Designing a nanobody against a WYL domain-containing protein

The target, a WYL domain-containing protein from Coriobacteriia (possibly a single domain of it): MIYYTDDSRRRVSRFDAEQQVCETYDFTLGRWVFDTEVFGTQSGDLWLDEIGQKEAETIIRKRDKALHR

The starting nanobody: QVQLVESGGGVVQTGDSLMLSCTVSGHITDDAIFGWFRQTPRKQREFVAAIFRVSGRQIYGNSVKGRFTVSRDNAKNMVYLRMNSLKPEDTAVYFCAVANIEPYGGGRIKIRPYWGQGTQVTVSS

Co-folded model of the target and the binder:
Amino acid sequence: MIYYTDDSRRRVSRFDAEQQVCETYDFTLGRWVFDTEVFGTQSGDLWLDEIGQKEAETIIRKRDKALHR
Amino acid sequence: QVQLVESGGGVVQTGDSLMLSCTVSGHITDDAIFGWFRQTPRKQREFVAAIFRVSGRQIYGNSVKGRFTVSRDNAKNMVYLRMNSLKPEDTAVYFCAVANIEPYGGGRIKIRPYWGQGTQVTVSS
């Protein structure tokens, strides 16, 4: 399982080719969902940076706290 | 580089079945994911179904689960969407897509999306 984020560090994605995982964390539902944004609507490529699992968890916690004030 | 062409759209009656085909040409990676989306003029594009190129794992949108089946034939470079129990709300332009996932190096990945031009499906009452 490899975790990724975008330049803003507000999105968290995870991919695993062997386990066939392509997911993003949905902050409204509070769970991982299939990442339809990999198909994109923009003319450019999507670039994602690998992050560690602890960094992924930190991003999720911070943004989840912001939503629950 | 990658081209997708949909076919098999048309006008059908409520309750009918229809199968869409998508011809895929060009280089795609093993990690690639094929998708089907649909759009009406007044709504944002809706996710319909996806299939992992190599494993064949299938994912469905809630509105079509149990009625639609996505499949692929990698030897023929084809992707299919079988639509059963069609309803008027399934009326849309259907698009085939691929997310081509490429490792770039340095802890980055590049995802290249490609889209077909769409095929119209119209379901009459």
């Amino acid at each position: 399982m490899i975790y990724y984020t975008d330049d803003s560090r507000r999105r968290v994605s995870r991919f695993d080719a062997e386990q066939q995982v392509c997911e993003t964390y949905d902050f409204t539902l509070g769970r991982w969902v299939f990442d339809t944004e990999v198909f994109g609507t923009q003319s450019g490529d999507l670039w994602l940076d690998e992050i560690g699992q602890k960094e992924a968890e930190t991003i999720i916690r911070k943004r989840d706290k912001a939503l629950h004030r | 580089q990658v081209q997708l062409v949909e076919s098999g759209g048309g006008v059908v009656q409520t309750g009918d079945s229809l199968m869409l085909s998508c011809t895929v040409s060009g280089h795609i990676t093993d990690d690639a994911i094929f998708g089907w989306f649909r759009q009406t003029p007044r709504k944002q594009r809706e996710f319909v179904a996806a299939i992992f190129r190599v494993s064949g794992r299938q994912i469905y949108g809630n509105s079509v689960k149990g009625r639609f089946t996505v499949s692929r034939d990698n030897a023929k470079n084809m992707v299919y969407l079988r639509m059963n129990s069609l309803k008027p709300e399934d009326t849309a332009v259907y698009f085939c897509a691929v997310a081509n996932i490429e490792p770039y190096g340095g802890g980055r990945i590049k995802i290249r999306p490609y889209w077909g031009q769409g095929t119209q499906v119209t379901v009459s009452s």

Residues are numbered sequentially along each chain, not by an antibody scheme. The site includes a target strand running through Asp45 to Glu50, a helical patch around Val38 and Phe39, and neighboring strands carrying Phe15, Gln20, Cys22 and Phe34. The binder's CDR3 pairs with the first strand, while CDR1, CDR2 and the framework cover much of the rest.

Structures and outcomes alike come from computer prediction, with nothing measured in an assay. Each step mutates the incumbent, the best design so far, and is judged against it.

Step 1. What does alanine in place of Ile33 do in CDR1? Result: The predicted effect is negative. Isoleucine rests against target Cys22 and Phe39, whereas alanine only grazes Phe39. Its methyl group is probably too short to fill this nonpolar space.

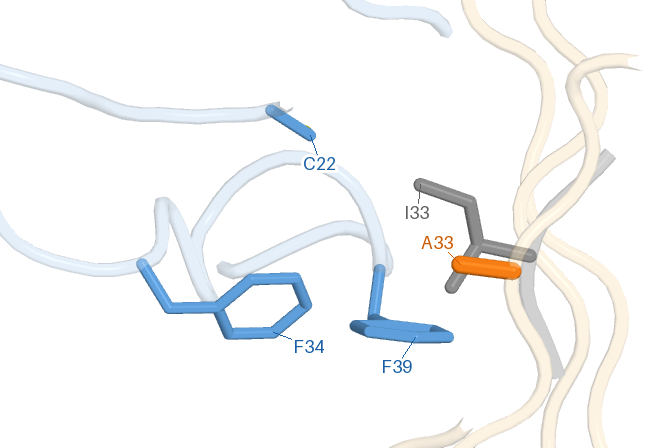
Alanine in place of Ile33 near target Cys22, Phe34 and Phe39, with the old side chain gray, the new one orange and target residues blue. In every panel, a dashed line is a polar contact in that particular model; the discussion ignores those that don't recur across predictions.

Step 2. What about serine in place of Asp31, also in CDR1? Result: Predicted binding is essentially unchanged. Aspartate only brushes target Ala17 and serine has no steady contact, so there seems little to lose.

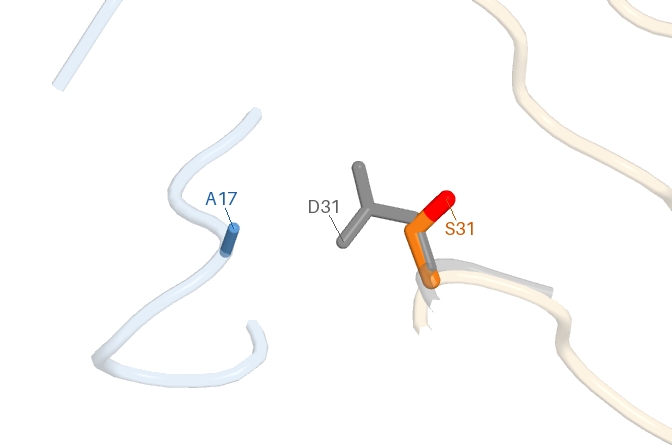
Serine in place of Asp31, with target Ala17.

Step 3. How does the binder fare with phenylalanine in place of Ile59 in CDR2, plus aspartate in place of Tyr104 and valine in place of Ile111 in CDR3? Result: It is about level by the score. Phe59 still meets target Phe34, while Asp104 nearly lets go of target Trp47. Val111 loses side-chain contact with target Phe15 and Leu46 but keeps the backbone hydrogen bond to Leu46.

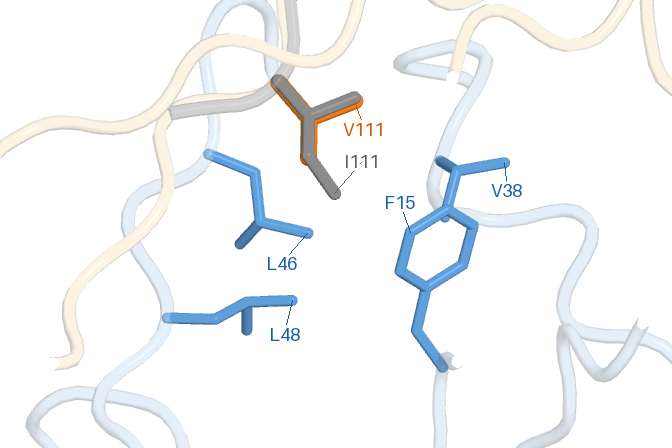
Valine in place of Ile111, with target Phe15, Val38, Leu46 and Leu48.

Step 4. Does serine in place of Gly107 matter in CDR3? Result: Predicted affinity stays about the same. Both residues bond to target Glu50 backbone to backbone, which requires no particular side chain.

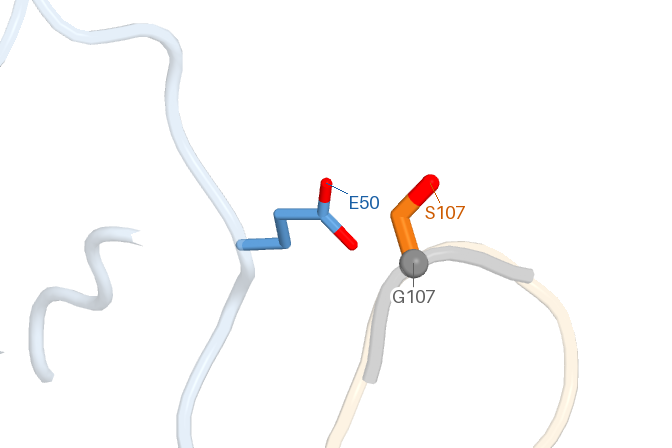
Serine in place of Gly107, with target Glu50.

Step 5. And the longer glutamine in place of Gly107? Result: The predicted effect is neutral. The backbone bond to target Glu50 persists, although binder Arg108 slips off target Trp47. Position 107 appears to have room to spare.

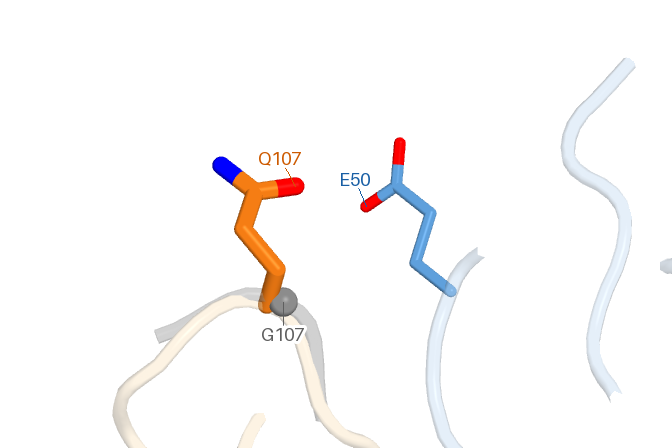
Glutamine in place of Gly107, with target Glu50.

Step 6. What follows from threonine in place of Ile33, methionine in place of Ala50 in CDR2, and threonine in place of Arg108 in CDR3? Result: This is expected to be a much weaker binder. Thr33 gives up the packing against target Cys22 and Phe39, though Met50 now reaches both. Thr108 loses the salt bridge to target Asp49 and most contact with Trp47. Either loss could contribute, as could crowding by methionine.

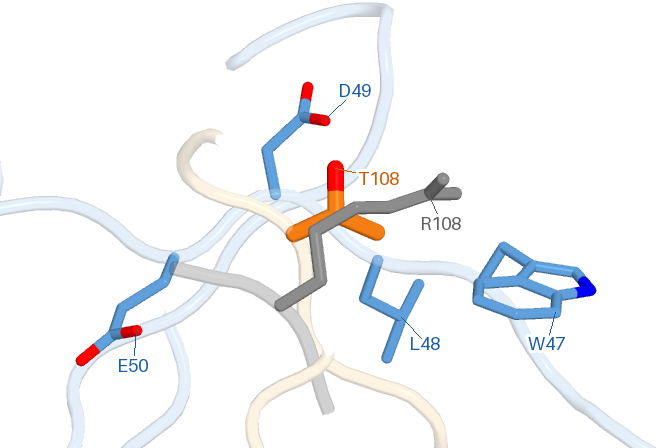
Threonine in place of Arg108, with target Trp47, Leu48, Asp49 and Glu50.

Step 7. What happens with tyrosine in place of Phe34 in the binder's CDR1, tyrosine in place of Arg57 in CDR2, and arginine in place of Tyr104? Result: Predicted binding is improved, and this becomes the incumbent. Tyr57 lies against target Gln20 without arginine's hydrogen bond. Positions 34 and 104 keep their former contacts, while binder Asp31 and Phe52 settle against target Ala17. These shifts do not clearly explain the gain.

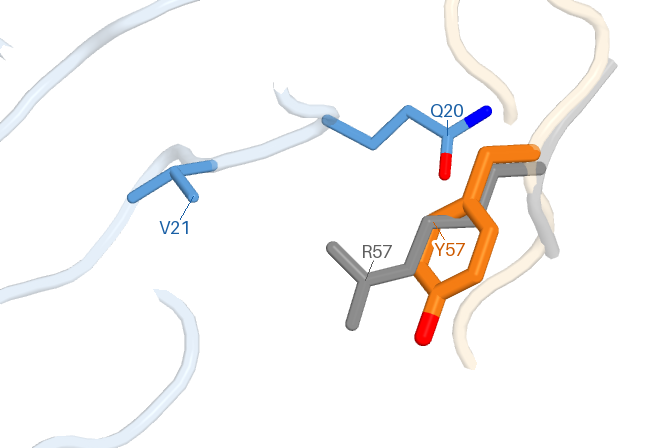
Tyrosine in place of Arg57, with target Gln20 and Val21.

Step 8. What comes of phenylalanine in place of Ile33, with asparagine in place of Phe52 and phenylalanine in place of Tyr57 in CDR2? Result: The set is expected to reduce affinity. Phe33 and Phe57 keep their partners and add target Phe34 and Val21, respectively. Asn52, however, holds none of the ring's contacts with target Ala17, Gln20, Val21 and Cys22, a plausible cost that is not isolated here.

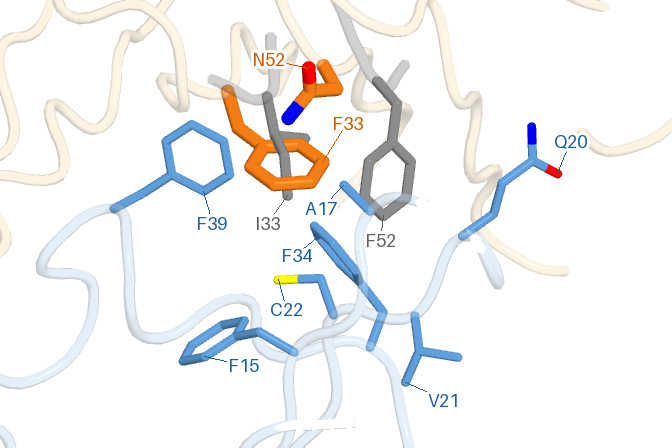
Phenylalanine in place of Ile33 and asparagine in place of Phe52, with target residues including Gln20, Cys22 and Phe39.

Step 9. How about leucine in place of Phe52, with leucine in place of Ile111 and histidine in place of Arg112 in CDR3? Result: The design is inferior by the score. Leu52 retains only target Gln20, and His112 trades a salt bridge with target Asp45 for a hydrogen bond. Leu111 adds target Phe15 and Leu48, apparently without compensating.

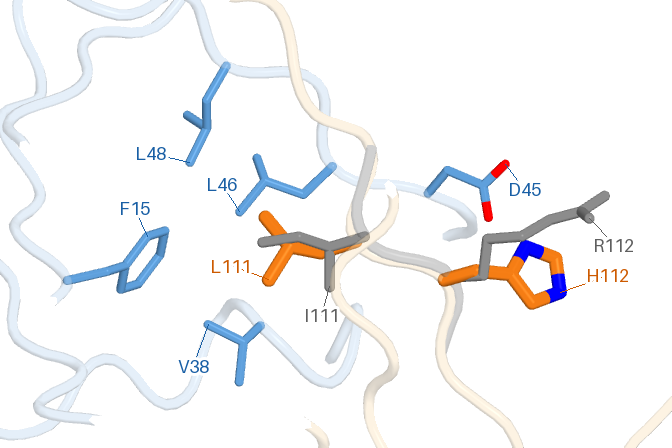
Leucine in place of Ile111 and histidine in place of Arg112, with target Phe15, Val38, Asp45, Leu46 and Leu48.

Step 10. What does reversing a charge do, with glutamate in place of Arg104? Result: Predicted binding is about the same. Either side chain leans on target Trp47, suggesting that charge matters little here.

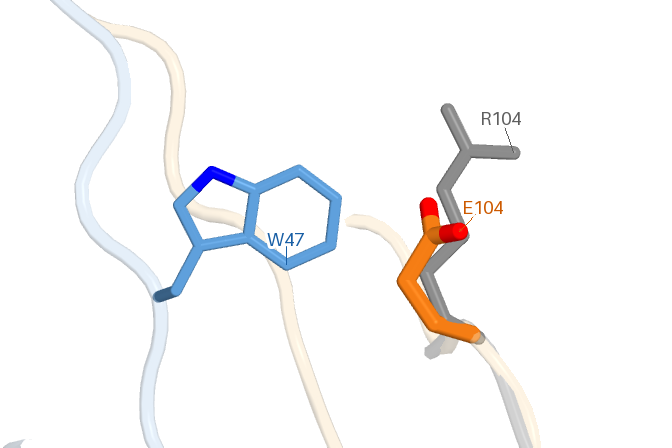
Glutamate in place of Arg104, with target Trp47.

Step 11. What if serine in place of Asp31 and glutamate in place of Arg104 join arginine in place of Pro103 in CDR3? Result: The combination is expected to enhance affinity and becomes the incumbent. Proline had no steady contact, but Arg103 reaches target Ile2 and forms a salt bridge with Glu50. Ser31 keeps target Phe15 and leaves Ala17, while Glu104 stays on target Trp47. Those two mutations were neutral separately, which hints at the salt bridge, but Arg103 is untested alone.

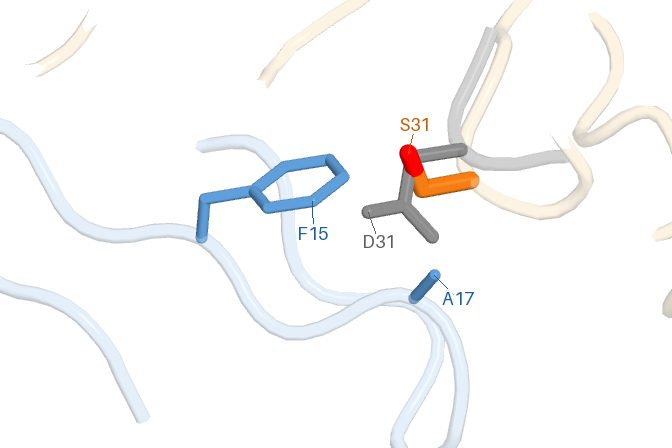
Serine in place of Asp31, with target Phe15 and Ala17.

Step 12. What is the effect of aspartate in place of Gly35 in CDR1, asparagine in place of Tyr57, and leucine in place of Ile109 in CDR3? Result: Predicted binding is sharply reduced. Leu109 keeps target Tyr4 and its backbone bond to Leu48, but loses side-chain contact with Ile2, Leu48 and Glu50. Asn57 still meets target Gln20. Asp35 puts a charge near target Phe39, which may also be costly.

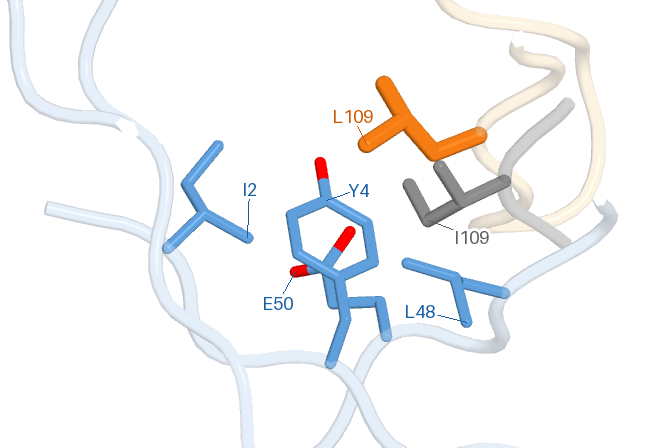
Leucine in place of Ile109, with target Ile2, Tyr4, Leu48 and Glu50.

Step 13. What about valine in place of Ile33, with tyrosine in place of Ile101 and lysine in place of Arg112 in CDR3? Result: The predicted effect is negative. Tyr101 adds a hydrogen bond to target Tyr4, and Lys112 sits closer against target Asp45. The shorter Val33 misses target Cys22, echoing step 1, although the three effects cannot be separated.

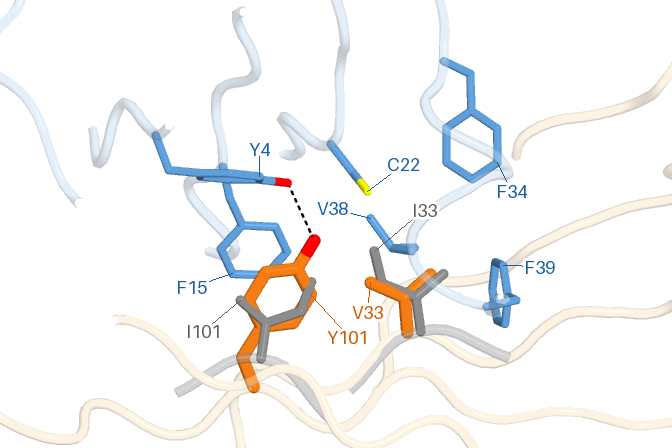
Tyrosine in place of Ile101 and valine in place of Ile33, with target residues including Tyr4, Phe15 and Cys22.

Step 14. What do threonine in place of Ser31, methionine in place of Ala97 in CDR3, and tyrosine in place of Arg112 do together? Result: A weaker binder is expected. Thr31 shifts from target Phe15 to Ala17, Met97 stays on target Phe39, and Tyr112 remains marginal at target Asp45. Binder Arg45 and Pro113 lose hydrogen bonds to the backbone of target Thr41 and Gly44, perhaps because the added bulk unsettles the fit.

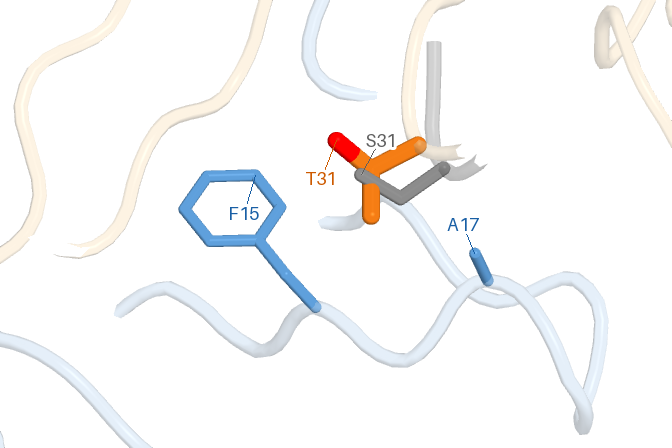
Threonine in place of Ser31, with target Phe15 and Ala17.

Step 15. What does glycine in place of Phe52 do? Result: Predicted affinity falls steeply. The ring's packing across target Ala17, Gln20, Val21 and Cys22 shrinks to a faint touch on Gln20. Binder Asp30 and Arg53 gain hydrogen bonds to that glutamine, but these seem a poor substitute for a buried ring.

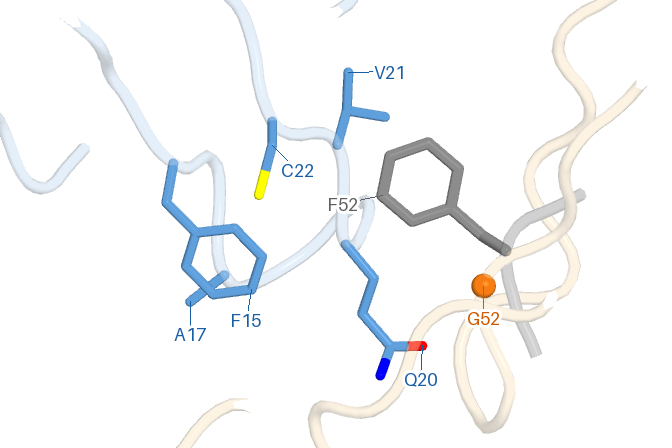
Glycine in place of Phe52, with target Phe15, Ala17, Gln20, Val21 and Cys22.

Step 16. And leucine in place of Phe52, this time alone? Result: Predicted binding is reduced, though less than with glycine. Leucine reaches only target Gln20. Being hydrophobic appears insufficient, as the patch seems to need a broad, flat side chain.

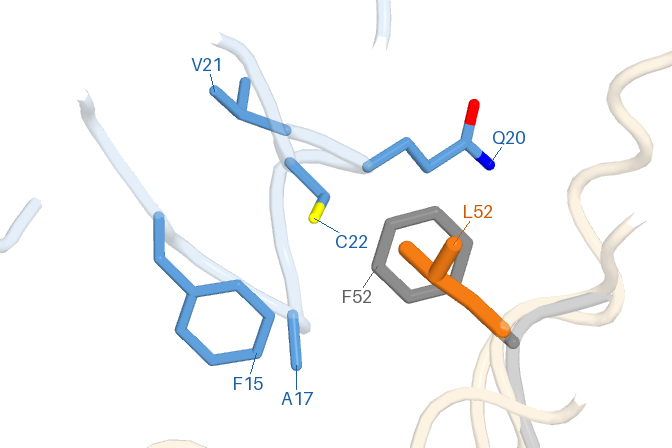
Leucine in place of Phe52, with target Phe15, Ala17, Gln20, Val21 and Cys22.

Step 17. How does serine in place of Pro113 in CDR3 fare? Result: It is superior by the score and becomes the incumbent. Serine gives up contact with target Leu46 but keeps Phe39 and the backbone bond to Gly44. It adds hydrogen bonds to the backbone of target Phe39 and Gln42, which proline cannot donate and which probably explain the gain.

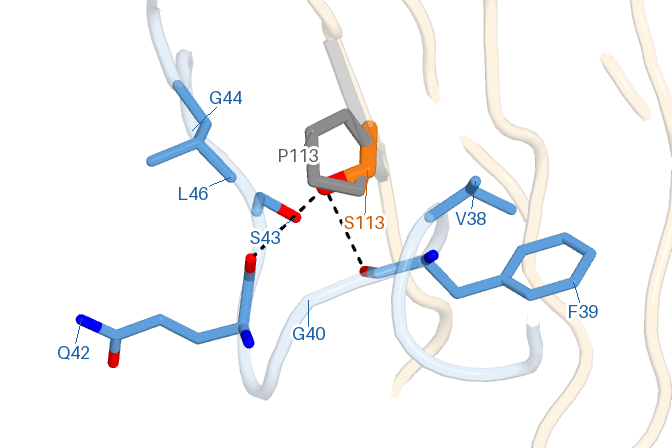
Serine in place of Pro113, with target residues including Phe39, Gln42, Gly44 and Leu46.

Step 18. What happens with valine in place of Gly35, plus aspartate in place of Ile109 and phenylalanine in place of Tyr114 in CDR3? Result: The predicted effect is strongly negative. Asp109 hydrogen-bonds to target Tyr4 but loses packing with Ile2 and Leu48, and brings like charge close to Glu50. Val35 presses on target Phe39 while binder Ala97 loses it, and Phe114 stays peripheral. As in step 12, positions 35 and 109 change together, so either could be responsible.

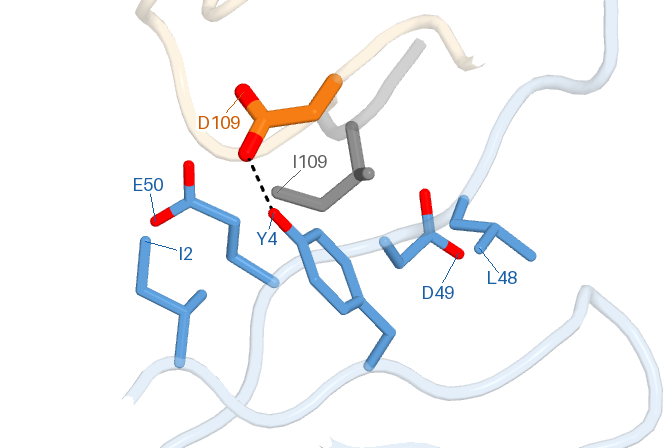
Aspartate in place of Ile109, with target Ile2, Tyr4, Leu48, Asp49 and Glu50.

The best design overall comes from step 17: QVQLVESGGGVVQTGDSLMLSCTVSGHITDSAIYGWFRQTPRKQREFVAAIFRVSGYQIYGNSVKGRFTVSRDNAKNMVYLRMNSLKPEDTAVYFCAVANIEREGGGRIKIRSYWGQGTQVTVSS

It carries Ser31, Tyr34, Tyr57, Arg103, Glu104 and Ser113. Its interface is modelled with confidence, and it is expected to bind much more strongly than the starting nanobody.

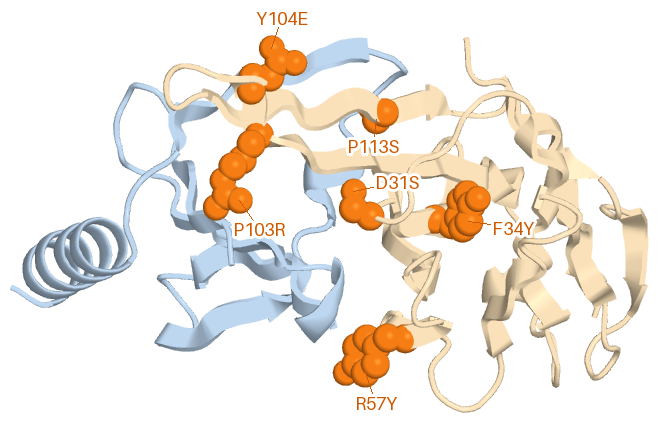
The final complex, with the target pale blue, the binder pale orange and side chains that differ from the start as orange spheres.

What does this target want from a binder? The predictions favor a CDR3 that pairs backbone to backbone with target Gly44, Leu46, Leu48 and Glu50, with a small hydrogen-bond donor at binder position 113. They favor phenylalanine at binder position 52, over target Ala17 and Gln20 to Cys22, and isoleucine at 33, against target Cys22 and Phe39. Evidence from combined mutations also supports isoleucine at binder position 109 and arginines at 103, 108 and 112, facing target Glu50, Asp49 and Asp45. Binder positions 104 and 107 appear tolerant. The predictions argue against shrinking binder residues 33 or 52 and, less certainly, against acid at 109 or added bulk at 35, 50 and 97 around target Phe39.